The target is an SRPBCC family protein from Rhodobacterales.

Target sequence: MTSIAKFSAFAAGLLCATSAWPADFQVKRSLELPSSTPLVWQQIGDFCDIDDWHPKVSSCALKAMDGSLVRVLTTDTGEEVTQKRIAREEGLSYTYKTVSSSLPIEKFTATLSVQPGETLLIEWIANFSSDDPDMESVVVDDIEAGLSAIERILASR

Starting nanobody (VHH), numbered sequentially along the chain: QVKLQQSGGGLVQPGGSLRLSCAASESITGTNVMGWYRQAPGNQRELVATITNSGVTKYADSVKGRFTISRDNAKNTVYLQMNNLEPGDTAVYYCNLRLLDFWAPIEHYWGQGTQVTVSS

Every structure here, and every judgment that binding rose, fell or held, was computed rather than measured.

## Trial 1: L100Y and D101N

The takeaway for L100Y with D101N, both in the binder's CDR3, was that predicted binding deteriorated sharply. L100 had rested against the target's helical residues D134 and V138, and D101 had formed a salt bridge with the target's loop residue K56. The variant could not be placed reliably. Tyrosine's bulk or the lost charge may have been responsible, but the pair could not be separated.

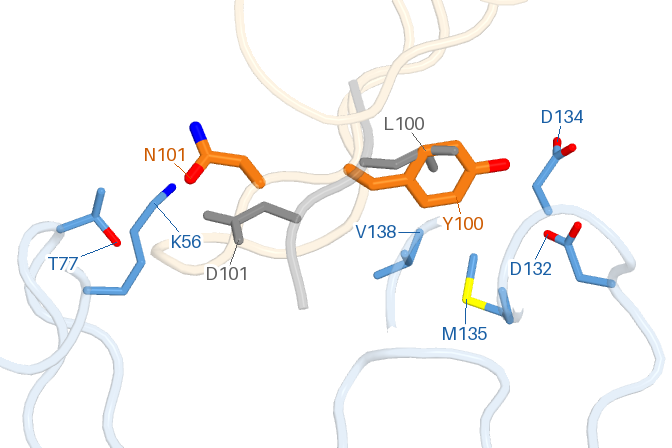
L100Y and D101N on the earlier design's pose, with old side chains gray, new ones orange and target residues, including K56, D134 and V138, blue. Each close-up shows one of several predicted models, with close polar atoms joined by dashes; the text counts only contacts that most of the models share.

## Trial 2: K58R

From what the model said, K58R in CDR2 likely enhanced binding. The lysine had made no consistent contact, whereas arginine lay against the target's P133 and formed a salt bridge with D134. Its longer reach and broad, charged tip probably suited this acidic patch. Although the binder's L100 lost touch with D134, the variant became the current lead.

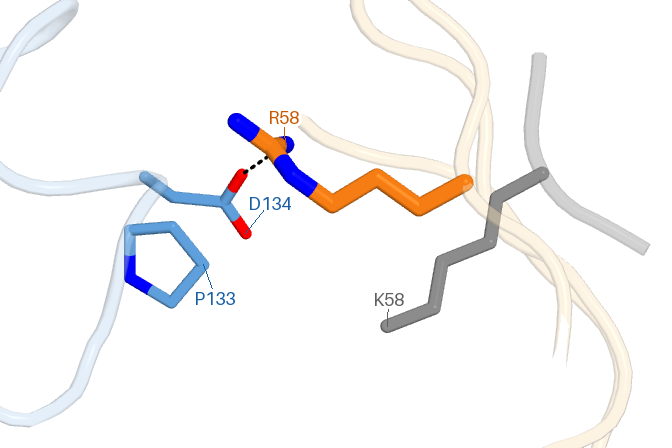
K58R beside target P133 and D134.

## Trial 3: P105K

Modeled here was P105K in CDR3, and it appeared to impair binding severely. Proline had touched the target's E79 and S102, and lysine kept only E79. The binder's F102 gained contact with target L103, and its W103 gained a backbone hydrogen bond to target T75. These contacts did not explain the drop, though this version of the loop may have depended on proline's rigidity.

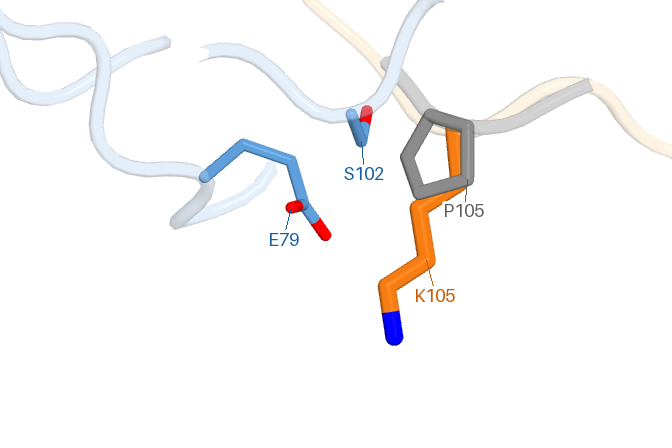
P105K with target E79 and S102.

## Trial 4: A104W and P105N

For A104W with P105N, the upshot was far weaker predicted binding. In CDR3, A104 had only grazed the target's E79, S102 and L103, while P105 had rested on E79 and S102. No credible binding position emerged for the variant. Tryptophan may have crowded the site, or the loop may have loosened without proline.

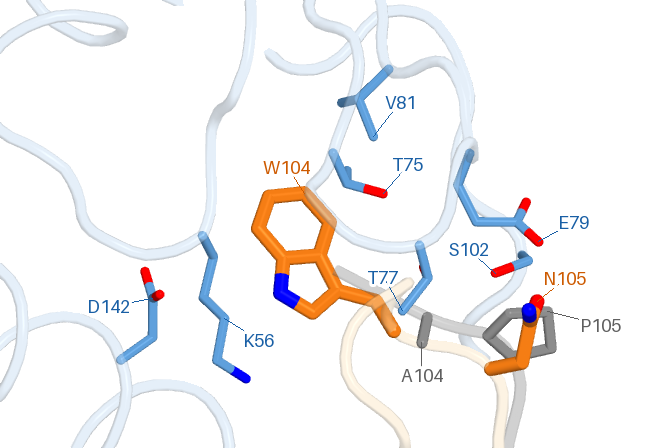
A104W and P105N on the earlier design's pose, near target residues including E79, V81 and S102.

## Trial 5: V56T

According to the model, V56T in CDR2 likely had little effect on binding. Neither valine nor the similarly shaped threonine touched the target consistently, so the added hydroxyl had no evident partner. The current lead stayed as it was.

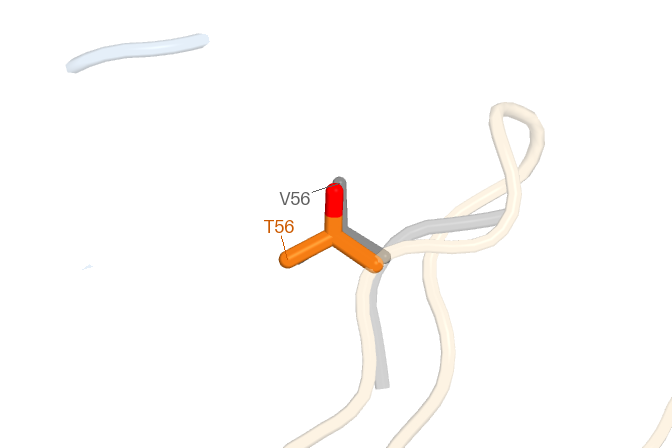
V56T, with no target residue near enough to be drawn.

## Trial 6: D101V

When D101V was modeled, it appeared to damage binding badly. Valine could not reproduce the salt bridge from the binder's D101 to the target's K56, and the complex had no dependable arrangement. That charge pair probably helped anchor CDR3 in this design.

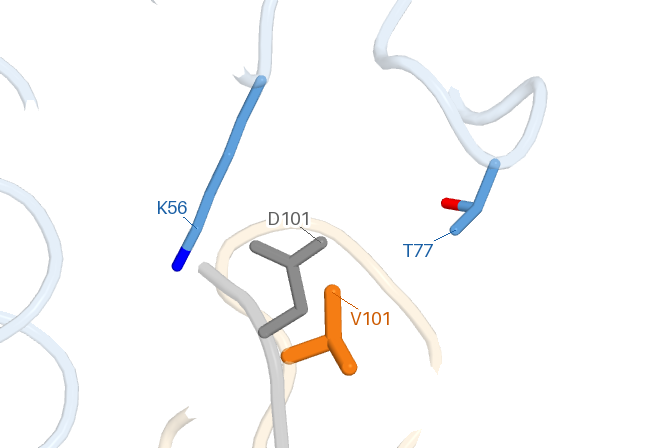
D101V near target K56 and T77.

## Trial 7: T31V and E107K

The takeaway for T31V with E107K was that predicted binding improved. In CDR1, T31 had hydrogen bonded to the target's D141, whereas valine nestled against S137 and D141 on the same helix. The binder's L100 also regained contact with D134.

Position 107 in CDR3 made no consistent contact as either residue, though replacing a negative charge with a positive one might suit an acidic target surface. Neither substitution could take the credit alone, and both entered the current lead.

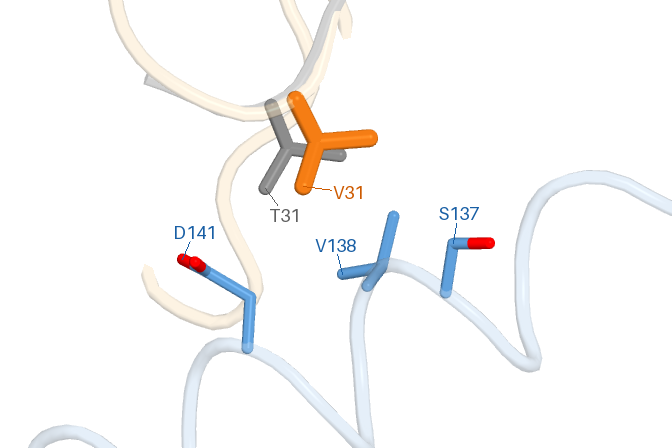
T31V beside target S137, V138 and D141.

## Trial 8: V56T

Tried on the updated lead, V56T again likely left binding about the same, from what the model said. This CDR2 position still had no lasting contact with the target as either valine or threonine, and valine was retained.

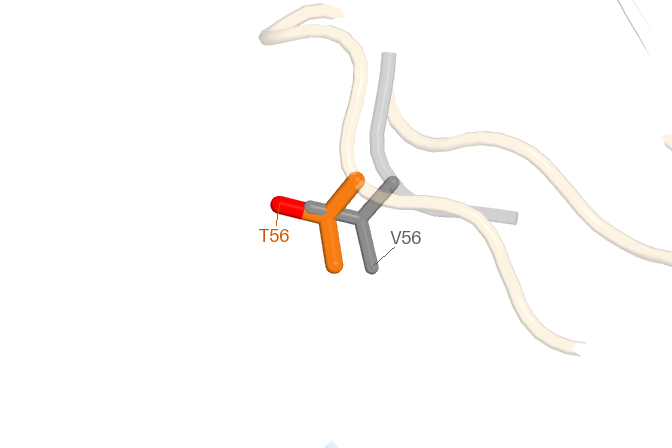
V56T, with no target residue within drawing range.

## Trial 9: D101V

D101V was also modeled on the updated lead, and it appeared to impair binding heavily. The salt bridge to the target's K56 was again removed, and the binder again could not be positioned with confidence. The substitutions from trial 7 had not made this change tolerable.

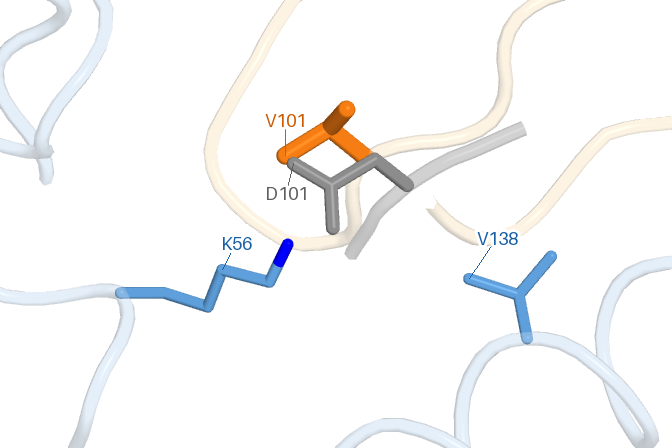
D101V near target K56 and V138.

## Trial 10: V33M

For V33M in CDR1, the verdict was that predicted binding deteriorated. Both side chains touched the target's D134, but with methionine the binder's R58 lost contact with target P133. The longer side chain may have disturbed the fit around the start of this helix, so the compact valine stayed.

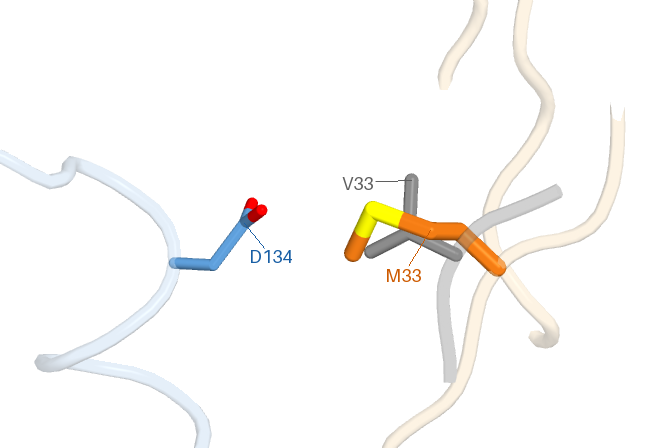
V33M against target D134.

## Trial 11: D101V and P105K

By the model's account, D101V together with P105K likely enhanced binding. The binder shifted on the target. Position 101 gave up its salt bridge with target K56, and the valine settled against E79 on a target strand. K105 also lay against E79, without proline's contact to target S102.

Along the target helix, the binder's V31 exchanged S137 for D142, and its T50 gained packing and a hydrogen bond with D134. The binder's L100 lost D134 and V138.

Each substitution had been strongly unfavorable alone in earlier leads. Together they may have freed CDR3 to adopt a different fit, removing both the tether to K56 and the constraint of proline while offering E79 a positive neighbor. The lesson was that the effects of substitutions within one loop need not add up. Both joined the current lead.

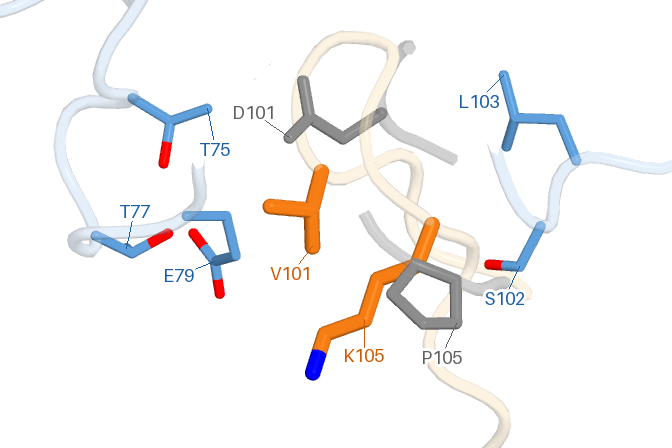
D101V and P105K with the old binder laid onto the new pose, near target T75, T77, E79, S102 and L103.

## Trial 12: T29A

The change modeled next was T29A in CDR1, and it appeared to leave binding essentially unaffected. Threonine and alanine each merely brushed the target's K56, suggesting that the threonine side chain contributed little. The substitution was not kept.

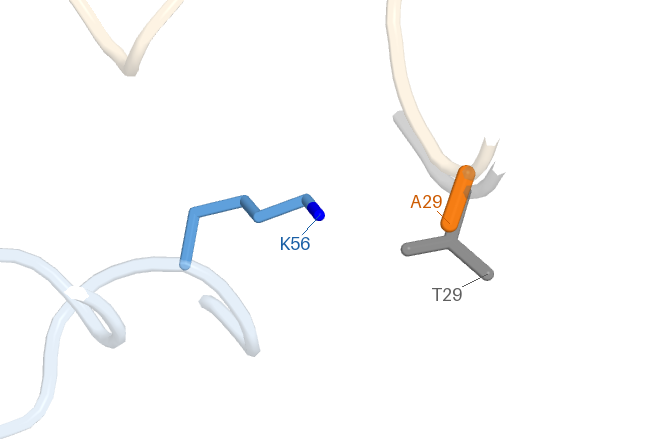
T29A near target K56.

## Trial 13: V101N

The takeaway for V101N was a steep fall in predicted binding. Valine had rested on the target's E79, but asparagine only skimmed K56, L103 and V138 as the binder moved again. The binder's L100 recovered D134 and V138, and its F102 met target F108. However, V31 lost target D142, and T50 lost its hold on D134.

The move thus undid contacts gained in trial 11. With K105 present, a nonpolar, branched residue at 101 probably supported that arrangement better than a polar one.

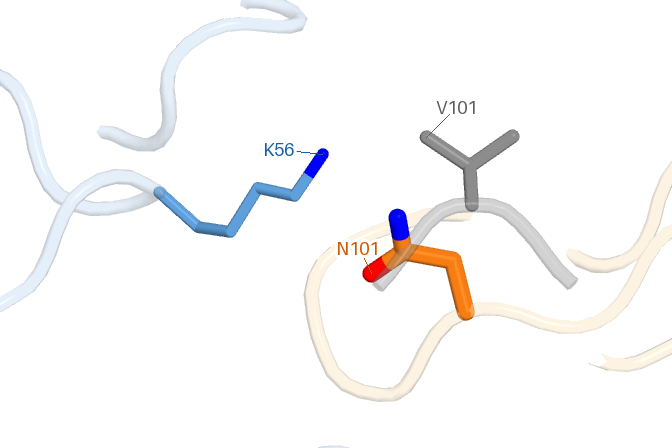
V101N near target K56, with the old binder laid onto the new pose.

## Trial 14: T52S

From what the model said, T52S in CDR2 likely strengthened binding. Both residues made only glancing contact with the target's S137 and D141. The gains came elsewhere: the binder's L100 met target V138, and its W103 formed a backbone hydrogen bond to target S101. Removing a methyl group may have let the binder settle, though the local contacts did not show how. The variant became the current lead.

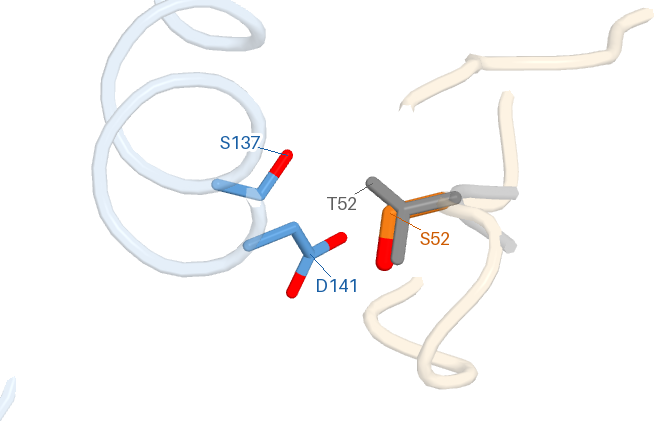
T52S near target S137 and D141.

## Trial 15: V31N and S54H

Modeled together, V31N in CDR1 and S54H in CDR2 appeared to weaken binding greatly. V31 had lain against the target's V138, D141 and D142, and S54 had hydrogen bonded to D141. The variant had no reliable placement. Added polarity at 31 or a bulky ring at 54 could each have spoiled the fit against the helix.

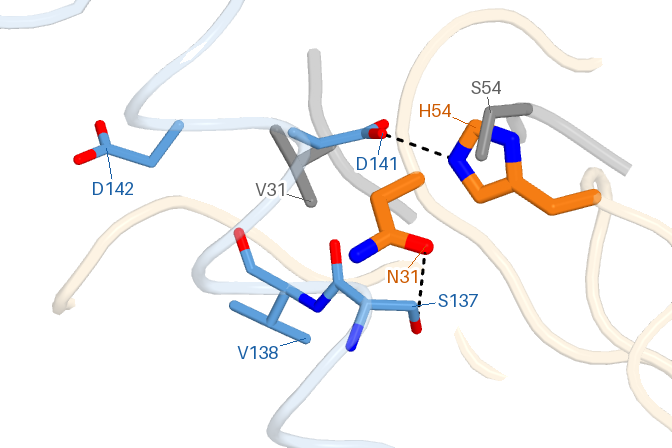
V31N and S54H beside target S137, V138, D141 and D142.

## Trial 16: N53R and R98I

For N53R with R98I, the upshot was much poorer predicted binding. N53 in CDR2 had scarcely reached the target's D141, while R98 in CDR3 had formed salt bridges with D132 and D134. No convincing complex emerged. Leaving those aspartates facing an uncharged isoleucine was a plausible cause, but the new arginine at 53 could not be ruled out.

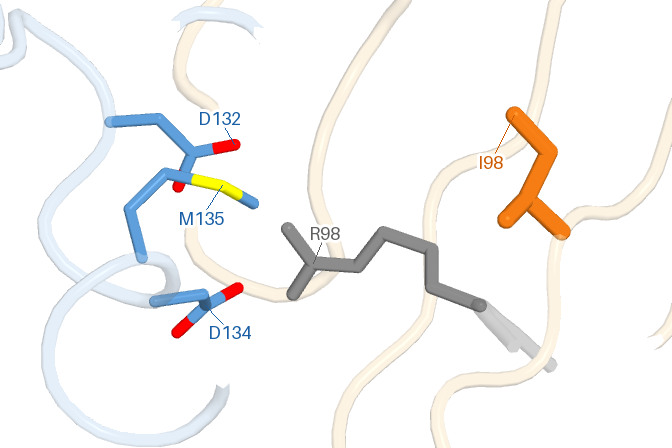
R98I near target D132, D134 and M135.

## Trial 17: K107N

According to the model, K107N in CDR3 likely made little difference to binding. Lysine had only grazed the target's E79, and asparagine made no consistent contact. The backbone hydrogen bond from the binder's W103 to target S101 disappeared at no clear cost. A positive charge at 107 seemed unnecessary, though the current lead kept it.

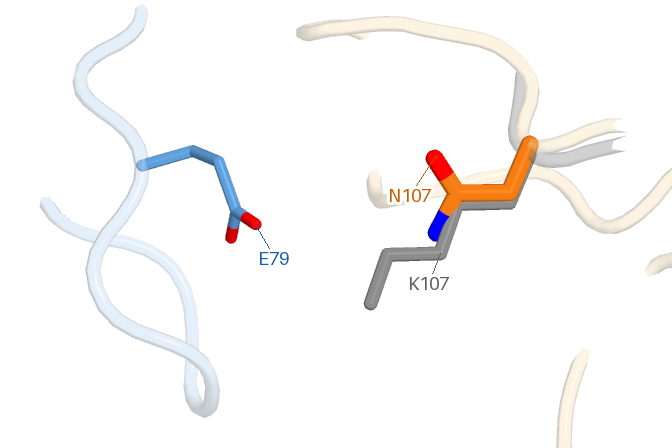
K107N near target E79.

## Trial 18: W103G

What was modeled here was W103G in CDR3, and it appeared to impair binding drastically. Tryptophan had sat against the target's L103, I105, F108, V139 and D142, hydrogen bonding to D142 and, through its backbone, to S101. Glycine only brushed target S102.

Neighbors suffered too: the binder's F102 lost target L73, A104 lost a backbone hydrogen bond to target S102, and I106 lost target P104. The large ring probably both filled a hydrophobic site and steadied the loop.

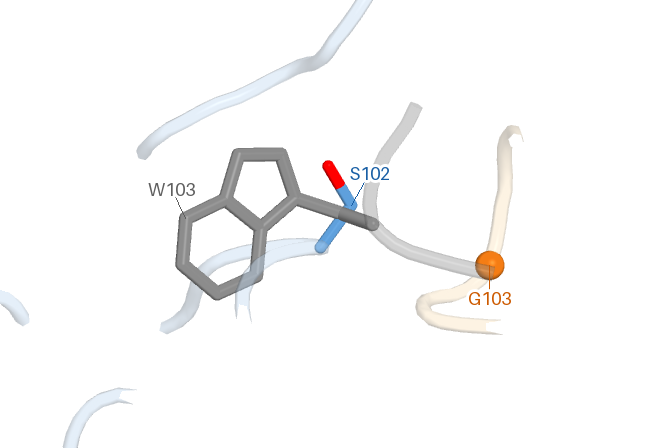
W103G near target S102, with the old binder laid onto the new pose.

## The resulting design and its interface

The best design came from trial 14 and carried T31V, T52S, K58R, D101V, P105K and E107K. It was predicted to bind far better than the starting nanobody, with a confidently modeled interface.

Final sequence: QVKLQQSGGGLVQPGGSLRLSCAASESITGVNVMGWYRQAPGNQRELVATISNSGVTRYADSVKGRFTISRDNAKNTVYLQMNNLEPGDTAVYYCNLRLLVFWAKIKHYWGQGTQVTVSS

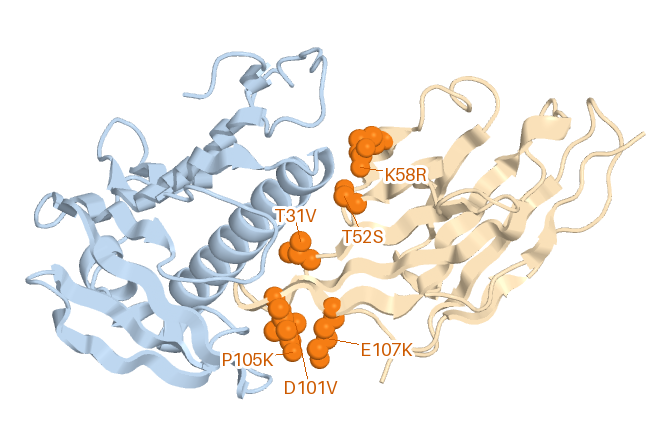
The final complex, with the target pale blue, the binder pale orange and side chains that differ from the start as orange spheres.

The predictions favored a hydrophobic CDR3 with a large aromatic residue at 103. In the final complex, the binder's W103 occupied the site around target L103, I105, F108 and V139, while its F102 faced target H54, K56, V57, L73 and T75. The rings had roughly traded places since the start. The binder's L100 and I106 added nonpolar contact around target L103.

The target's acidic residues favored positive or hydrogen-bonding partners. The binder's R58 and R98 formed salt bridges with D132 and D134, and its T50 and S54 hydrogen bonded to D134 and D141, respectively. Compact side chains suited the rest of this helix, with valine at binder positions 31 and 33 and serine at 52. At target E79, the model favored V101 and K105 as a pair, with the lysine forming a salt bridge in the final complex.

Binder positions 29, 56 and 107 tolerated the substitutions tried. The predictions argued against stripping the ring from 103, lengthening 33 to methionine, placing asparagine at 101, or introducing V101 or K105 without the other. Less certainly, because they were tested only in pairs, they also discouraged removing the charge at 98 or adding bulk at 54, 100 or 104.